# Designing a minibinder against a Longimicrobium GbsR/MarR family transcriptional regulator

The target was a GbsR/MarR family transcriptional regulator from Longimicrobium sp.

Target sequence: MMIATAEHGPGLHPADEEFVERVGRFFEGDGAPRTSGRMMGLLLLEPRELSIDEMAERLKVSRASVSTNARQLEGFKVVERVSHIGDRRDFYRIAADLERTLVRHRMERLAKVEELLDAGTATPAARDERVRGRLQGLARIHGCAANALRACCGGGER

Starting binder: MFGFFEPLDFLLLFLIKQRVKKNGGDPKDLKALIKYYKEEIKFFKTDNSDEMLKMLDEFEKELDKQ

Here is the predicted structure of the unmutated complex.
């Protein structure tokens, strides 16, 4: 017998739960907290802000874990803390300009990689055409990635 | 870290895909971005590279269906 498996009263459809867990595993595999990833996945699918208690209930983790991860995500500016007059609880939601923030972060990383590759072409080792060709090829790839990102999203303009 | 494809890059691709799908836009620029992420992952190969490439292949397939 198939039980309506999710009390989706906290709100997650099984397919939504799969997405949340996938994001969590990606964070974990990259050395970041799995709960941070699961919280990002949850908030991406949620049309409203959630309190610490609501996130803890939906993700089945401790309130302390949620609070710690929320503070870290807020520090990265990927979520926003929201307070309501007369309510002592803090709520969180996806940052209003999350896409722009992520584009800016990626563009900054690409620029740093291009600087390193350009510096590499200035070394004595780069007098060897094979070394120089590899460095220039990689610089072109990163430049093309930056151009594609800019075309897609405007380059993270403030 | 050194240009590695990170979880935030995955979230960015997710957001762009949602925007393109919602607005009925041309996925050409998104496909190009995915292509260059794949090249970066192959260059900076890590223990997670095969999983990341699978994820990007799946994103591309979904775009081709749209």
């Amino acid at each position: 017998m198939m039980i309506a498996t999710a009390e989706h009263g906290p709100g997650l459809h099984p397919a939504d739960e799969e997405f949340v867990e996938r994001v969590g595993r990606f964070f974990e595999g990259d050395g970041a907290p799995r709960t941070s990833g699961r919280m990002m996945g949850l908030l991406l699918l949620e049309p409203r802000e959630l309190s610490i208690d609501e996130m803890a209930e939906r993700l089945k983790v401790s309130r302390a874990s949620v609070s710690t991860n929320a503070r870290q995500l807020e520090g990265f500016k990927v979520v926003e803390r929201v307070s309501h007059i007369g309510d002592r609880r803090d709520f969180y939601r996806i940052a209003a300009d999350l896409e722009r923030t992520l584009v800016r972060h990626r563009m900054e990383r690409l620029a740093k990689v291009e600087e390193l590759l350009d510096a590499g072409t200035a070394t004595p080792a780069a007098r060897d055409e094979r070394v120089r060709g590899r460095l220039q090829g990689l610089a072109r790839i990163h430049g093309c990635a930056a151009n594609a990102l800019r075309a897609c999203c405007g380059g993270g303009e403030r | 870290m050194f240009g590695f494809f990170e979880p935030l890059d995955f979230l960015l691709l997710f957001l762009i895909k949602q925007r393109v799908k919602k607005n009925g836009g041309d996925p050409k620029d998104l496909k190009a971005l995915i292509k260059y992420y794949k090249e970066e992952i192959k260059f900076f190969k890590t223990d997670n590279s095969d999983e990341m490439l699978k994820m990007l292949d799946e994103f591309e397939k979904e775009l081709d269906k749209q």

All structures and effects described here were computed by modelling and comparing complexes, not measured.

## Round 1: D29L

Binder D29, in helix 2, rested against target A151 and C152. With leucine there, the design was predicted to bind worse than the start. L29 touched the same residues, so the greasier side chain found no new partner, and the contacts did not explain the drop.

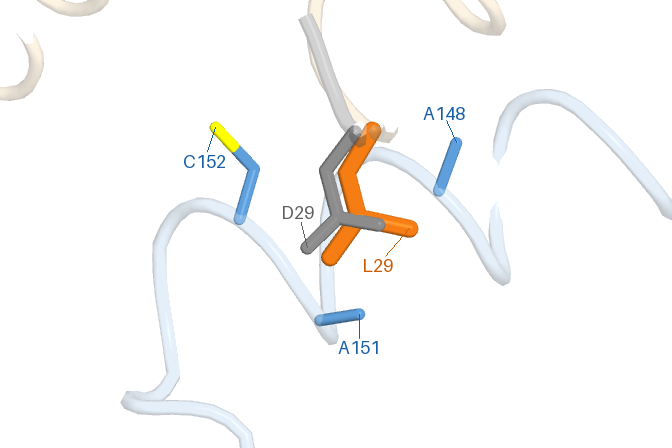
D29L near target A148, A151 and C152, with the old side chain gray, the new one orange and target residues blue. Dashes in these pictures mark polar contacts in a single prediction; a bond that most other predictions lack is treated as absent in the text.

## Round 2: F4Y

Binder F4, early in helix 1, only grazed target R106 and R109. Tyrosine left predicted binding about the same, and the start remained the current lead. Y4 hydrogen-bonded to both arginines through its backbone, which required no tyrosine hydroxyl.

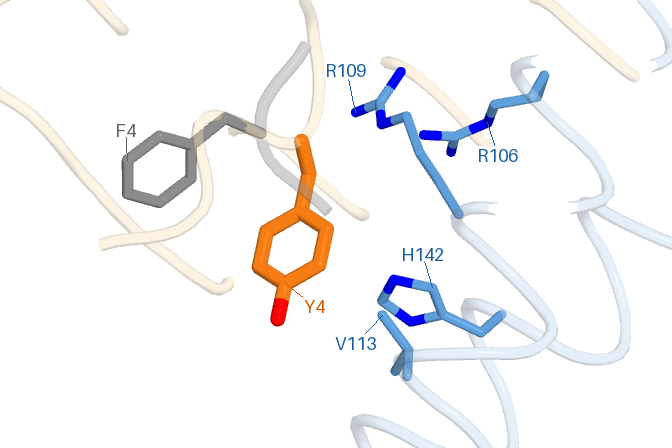
F4Y with target R106, R109, V113 and H142.

## Round 3: L8E and L15D

In binder helix 1, L8 lay against target L102, and L15 against target L44, L98 and E99. The doubly edited design was a poorer predicted binder. E8 kept L102 and hydrogen-bonded to target H105, while D15 lost L44 and sat near the like charge of E99. Placing acids on a largely hydrophobic surface was probably costly, though their separate effects were unknown.

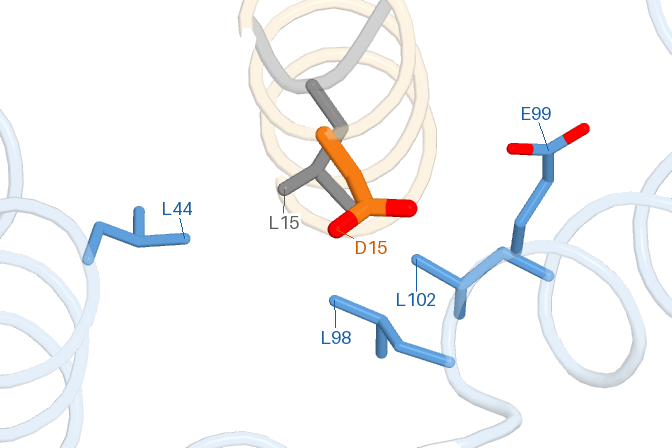
L15D with target L44, L98, E99 and L102.

## Round 4: F14M

The ring of binder F14 met target F19, L44 and L45. The methionine variant was expected to be a weaker binder. M14 retained only F19, suggesting that a slim, flexible chain could not cover this patch as the broad ring had.

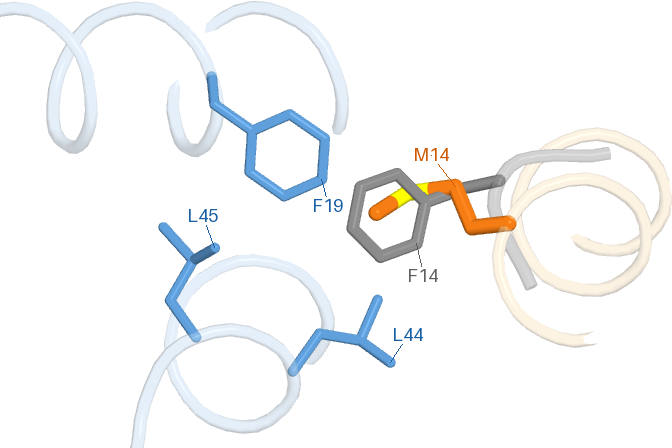
F14M with target F19, L44 and L45.

## Round 5: F4L and L12F

Binder F4 brushed target R106 and R109, while binder L12 sat against target L102 and V103. Together, the edits were predicted to bind far worse. L4 contacted target R109 and H142, and F12 added target L149 and C153, but binder L15 came away from target E99. The larger ring may have unsettled helix 1, although neither edit was tested alone.

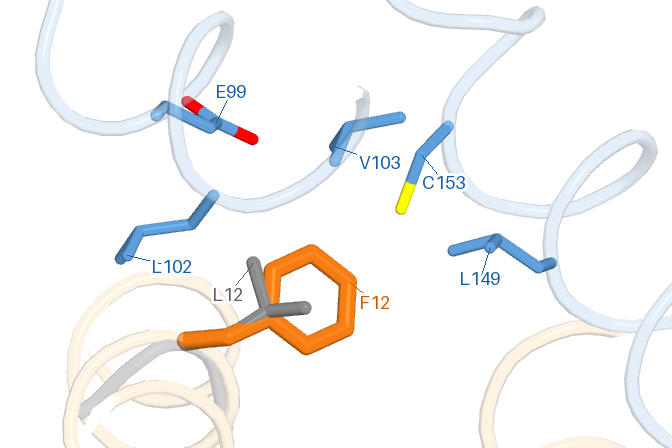
L12F with target E99, L102, V103, L149 and C153.

## Round 6: L8F and L15V

Binder L8 touched only target L102, whereas binder L15 spanned target L44, L98 and E99. This pair gave a better predicted binder, which became the current lead. F8 kept L102 and reached target F27, F76, V78 and H105, while V15 gave up L44. The ring plausibly filled a hydrophobic pocket that leucine had left open, but the credit could not be divided between the edits.

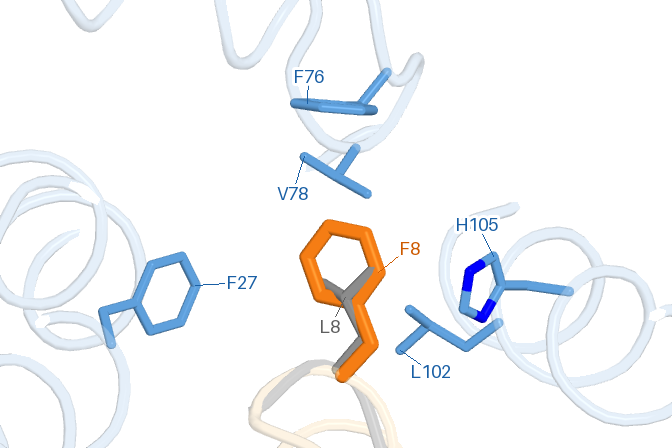
L8F with target F27, F76, V78, L102 and H105.

## Round 7: E6R

Binder E6 lay along target R109 and formed a salt bridge with it. Reversing the charge produced what was expected to be a stronger binder, and E6R joined the current lead. R6 leaned against target D30, though it remained near the positive R109, which now paired with binder E40. The acidic neighbour and the rearranged pairing may have outweighed the repulsion.

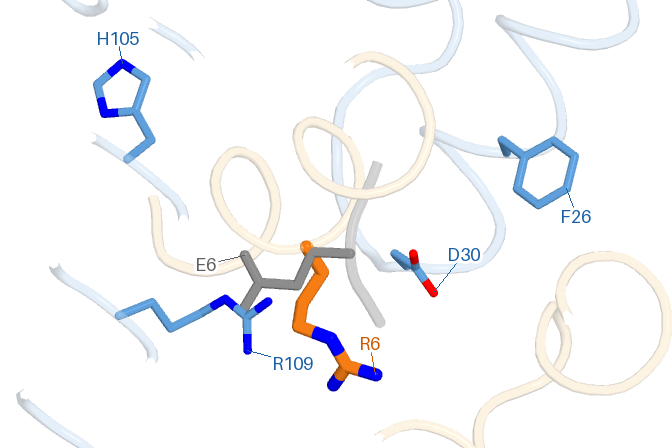
E6R with target F26, D30, H105 and R109.

## Round 8: F4Y

In the current lead, binder F4 nestled against target P33, Q72 and F76. Tyrosine was predicted to bind about as well and was not kept. Y4 lay against target R109 instead, and binder F5 left target F76. So different a placement at no clear cost suggested that this end of the helix was loosely positioned.

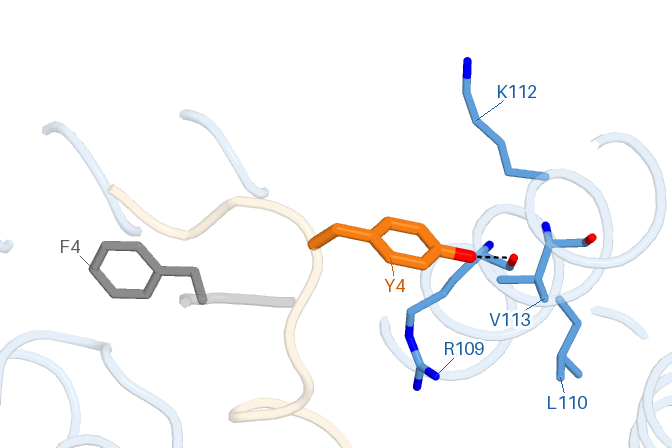
F4Y with target R109, L110, K112 and V113, the old binder laid onto the new pose.

## Round 9: V15F

Binder V15 contacted target L98 and E99. Phenylalanine made the design a poorer predicted binder. F15 added target L102, but binder F8, F10 and L11 lost target H105, V23 and F27, respectively. The bulky ring probably nudged the rest of helix 1 out of place.

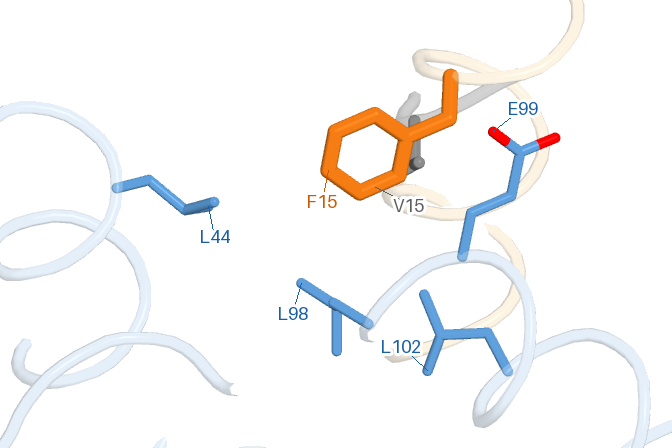
V15F with target L44, L98, E99 and L102.

## Round 10: D47P

Binder D47, in the loop between helices 2 and 3, only skimmed target G29. The proline variant was predicted to bind better and became the current lead. P47 itself made only glancing contact with target G29 and D30, while binder P7 regained target F26, lost in round 7. Proline may have stiffened the loop and removed a negative charge near D30.

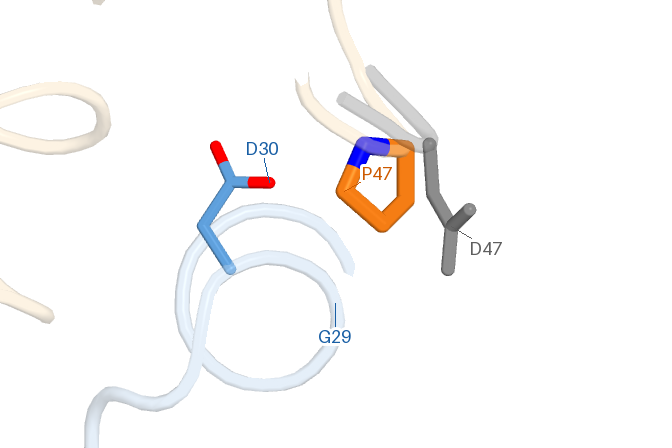
D47P with target G29 and D30.

## Round 11: R19K

Binder R19 ran alongside target E99 and formed a salt bridge with it. With lysine, the design was expected to be a weaker binder. K19 preserved both interactions, so the local contacts offered no explanation. Farther away, binder F4 lost target F27 and Q72, hinting at a shift of the helix.

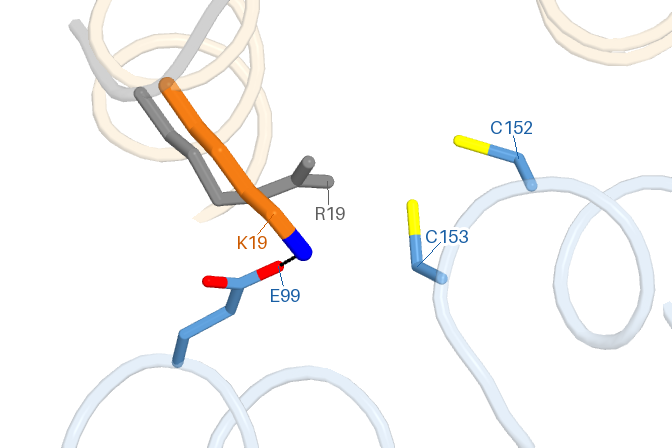
R19K with target E99, C152 and C153.

## Round 12: T46F

Binder T46, in the loop beside P47, hydrogen-bonded to target D30. Phenylalanine there was predicted to bind far worse. F46 found no stable partner, and binder P7 and V15 lost target F26 and L98, respectively. The hydrogen bond, which the ring could not supply, had probably helped anchor the loop.

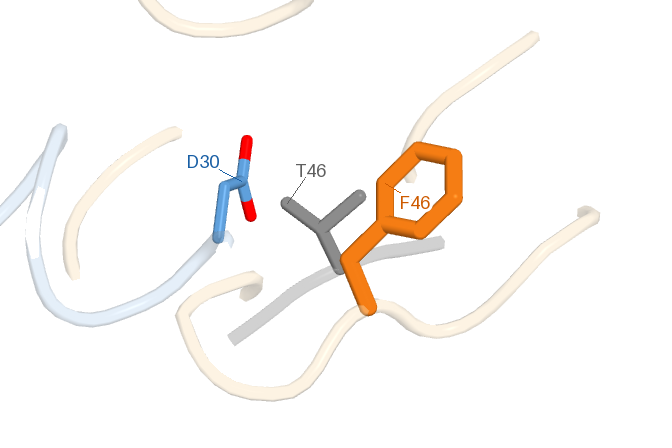
T46F with target D30.

## Round 13: F4Y

Binder F4 now sat among target F27, A32, P33, Q72 and F76. Tyrosine made no clear difference to predicted binding, and the current lead stood. Y4 kept most of the packing and hydrogen-bonded to target S36 and Q72. Those bonds may only have repaid the cost of taking the hydroxyl out of water.

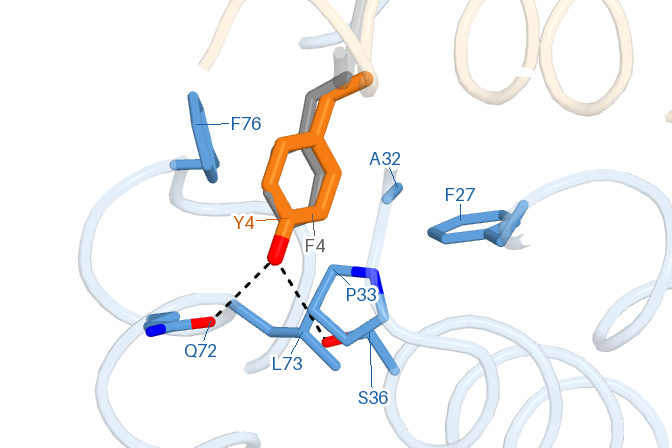
F4Y with target F27, A32, P33, S36, Q72, L73 and F76.

## Round 14: R19K and Y37F

Binder R19 paired with target E99, and binder Y37, in helix 2, lay against target R106. The combination was a poorer predicted binder. K19 and F37 both kept those contacts, leaving the cause unclear. R19K alone had already set the design back, so the loss could not be pinned on the missing hydroxyl.

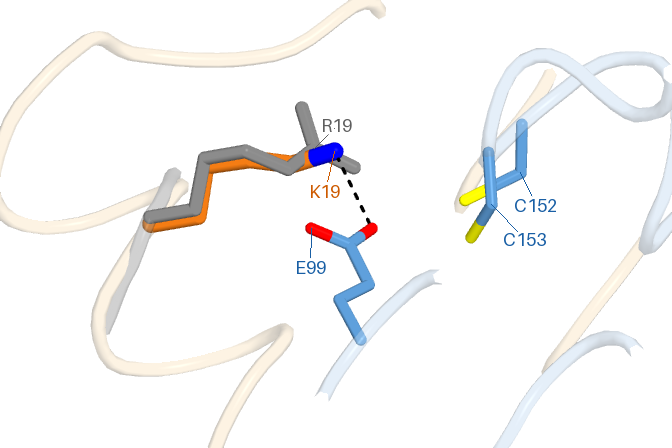
R19K with target E99, C152 and C153.

## Round 15: P7Y and L33I

Binder P7 fitted against target F26, F27 and D30, and binder L33 against target L149 and C152. The edited design was expected to be a far weaker binder. Y7 left D30 and extended to target V23, M40 and L44, while binder L11 lost F27. I33 touched only target A148. Crowding by tyrosine, poorer packing by isoleucine, or both could have been responsible.

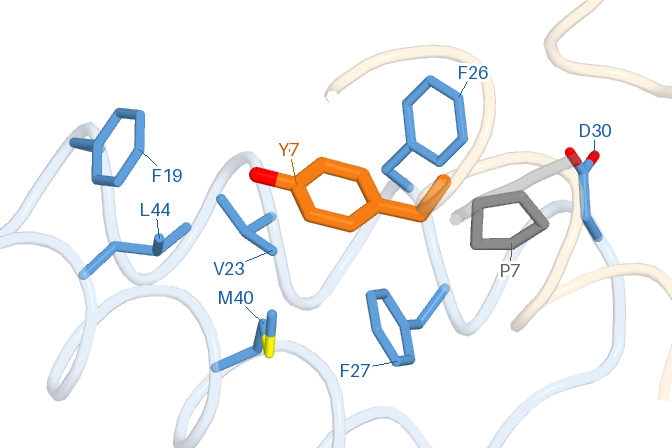
P7Y with target F19, V23, F26, F27, D30, M40 and L44.

## Round 16: F5N and D64K

Binder F5 rested on target R109, while binder D64, in helix 3, had no lasting target contact. Predicted binding was essentially unchanged, and neither edit was kept. N5 still met R109 and K64 stayed clear of the target, suggesting that neither position demanded its original side chain.

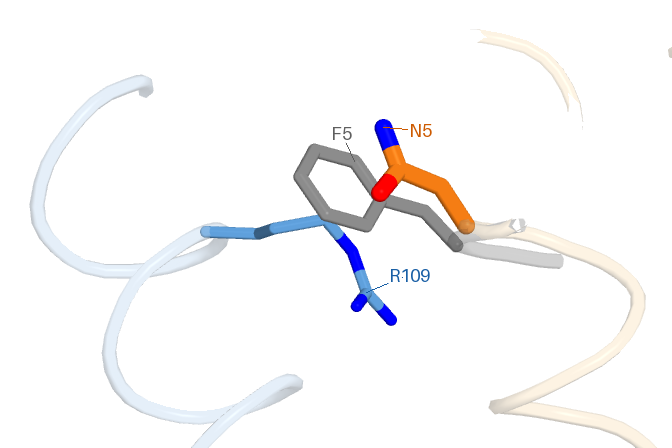
F5N with target R109.

## Round 17: R6N and E40A

Binder R6 lay against target D30, near target R106 and R109, and binder E40 formed salt bridges with both of those arginines. With both replaced, the design was predicted to bind far worse. N6 only grazed D30 and R109, A40 made no lasting contact, and binder F4 lost target F27, A32 and P33. Losing the salt bridges was a plausible cause, though inseparable from losing R6.

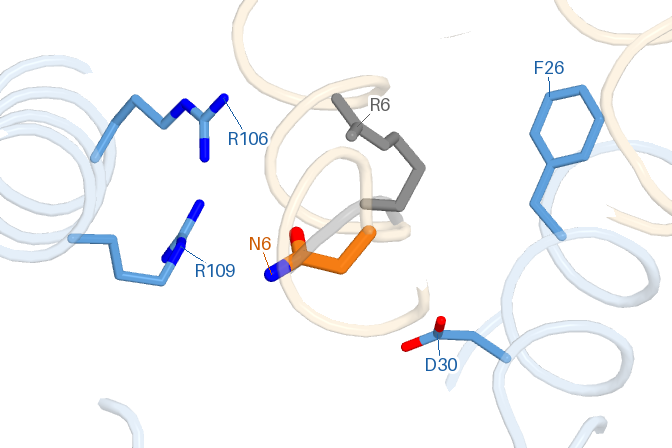
R6N with target F26, D30, R106 and R109.

## Round 18: G3H

Binder G3 made only faint contact with target D30, G31 and A32. The histidine variant was expected to be about as strong a binder and was not adopted. H3 settled against G31 and A32, but binder P7 and V15 lost target F26 and L98, respectively, perhaps cancelling any benefit.

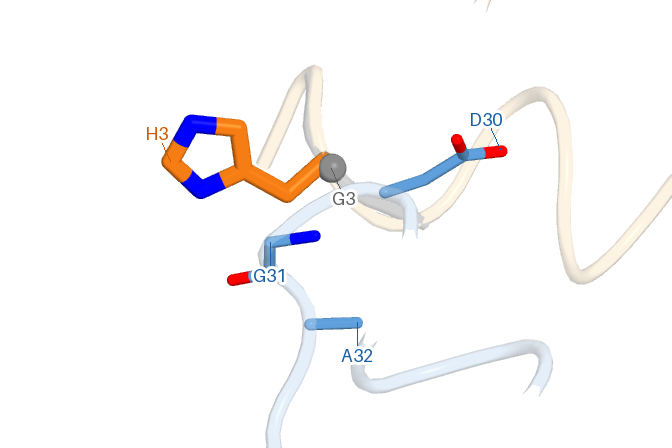
G3H with target D30, G31 and A32.

## Round 19: L12Q

Binder L12 sat against target L102 and V103. Glutamine yielded a far poorer predicted binder. Q12 kept both neighbours and hydrogen-bonded to the L102 backbone and target R106, while binder F4 lost target F27, A32 and P33. The new bonds apparently did not make up for putting a polar amide at a hydrophobic site.

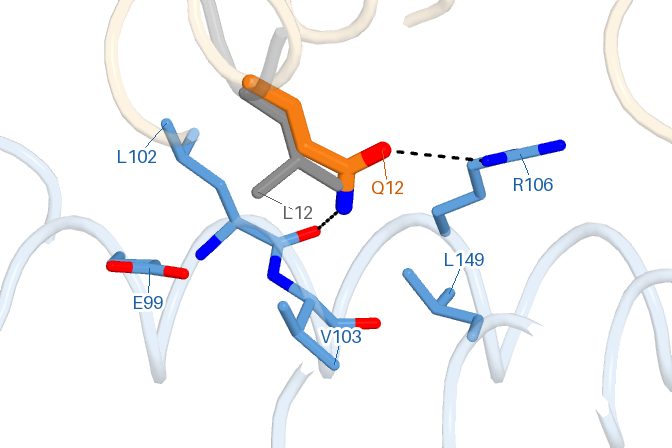
L12Q with target E99, L102, V103, R106 and L149.

## The final design

The best design overall came from round 10 and carried E6R, L8F, L15V and D47P. It was predicted to bind far better than the start, with a confidently modelled interface.

Final binder: MFGFFRPFDFLLLFVIKQRVKKNGGDPKDLKALIKYYKEEIKFFKTPNSDEMLKMLDEFEKELDKQ

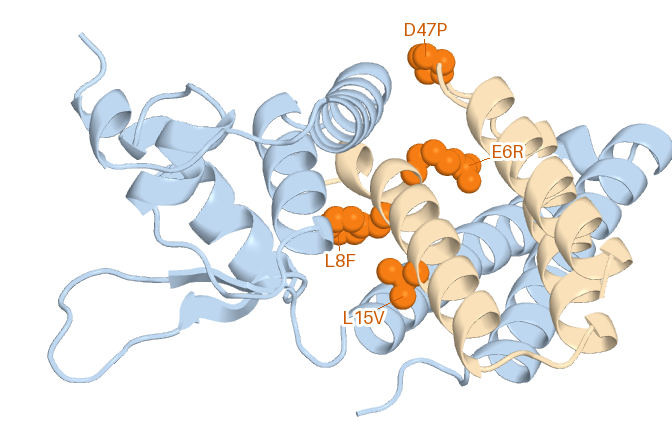
The whole final complex, with the target pale blue, the binder pale orange and side chains that differ from the start as orange spheres.

## What the target wants from a binder

The predictions favored a hydrophobic face on binder helix 1, with side chains sized to each site. Rings suited position 8, against target F76, V78, L102 and H105, and position 14, against target F19 and L44. Leucine suited position 12, and compact residues suited 7 and 15, although several of these preferences rested on paired edits. Binder F10 and L11 completed the face, while L33, Y36 and F43 in helix 2 covered the target between L138 and C152.

Around this core, the predictions favored acids at binder 9 and 40 facing target R106 and R109, and arginine at 19 facing target E99. Near target D30, they favored arginine at binder 6, a hydrogen-bonding residue such as threonine at 46, and proline at 47. Binder 3, 5 and 64 tolerated the edits tried, and 4 accepted phenylalanine or tyrosine.

The predictions argued against polar or charged residues in the hydrophobic face, large rings at binder 7, 12, 15 or 46, leucine at 29 and lysine at 19. Added contacts or hydrogen bonds at an edited residue often failed to improve predicted binding, particularly when packing was lost elsewhere along helix 1.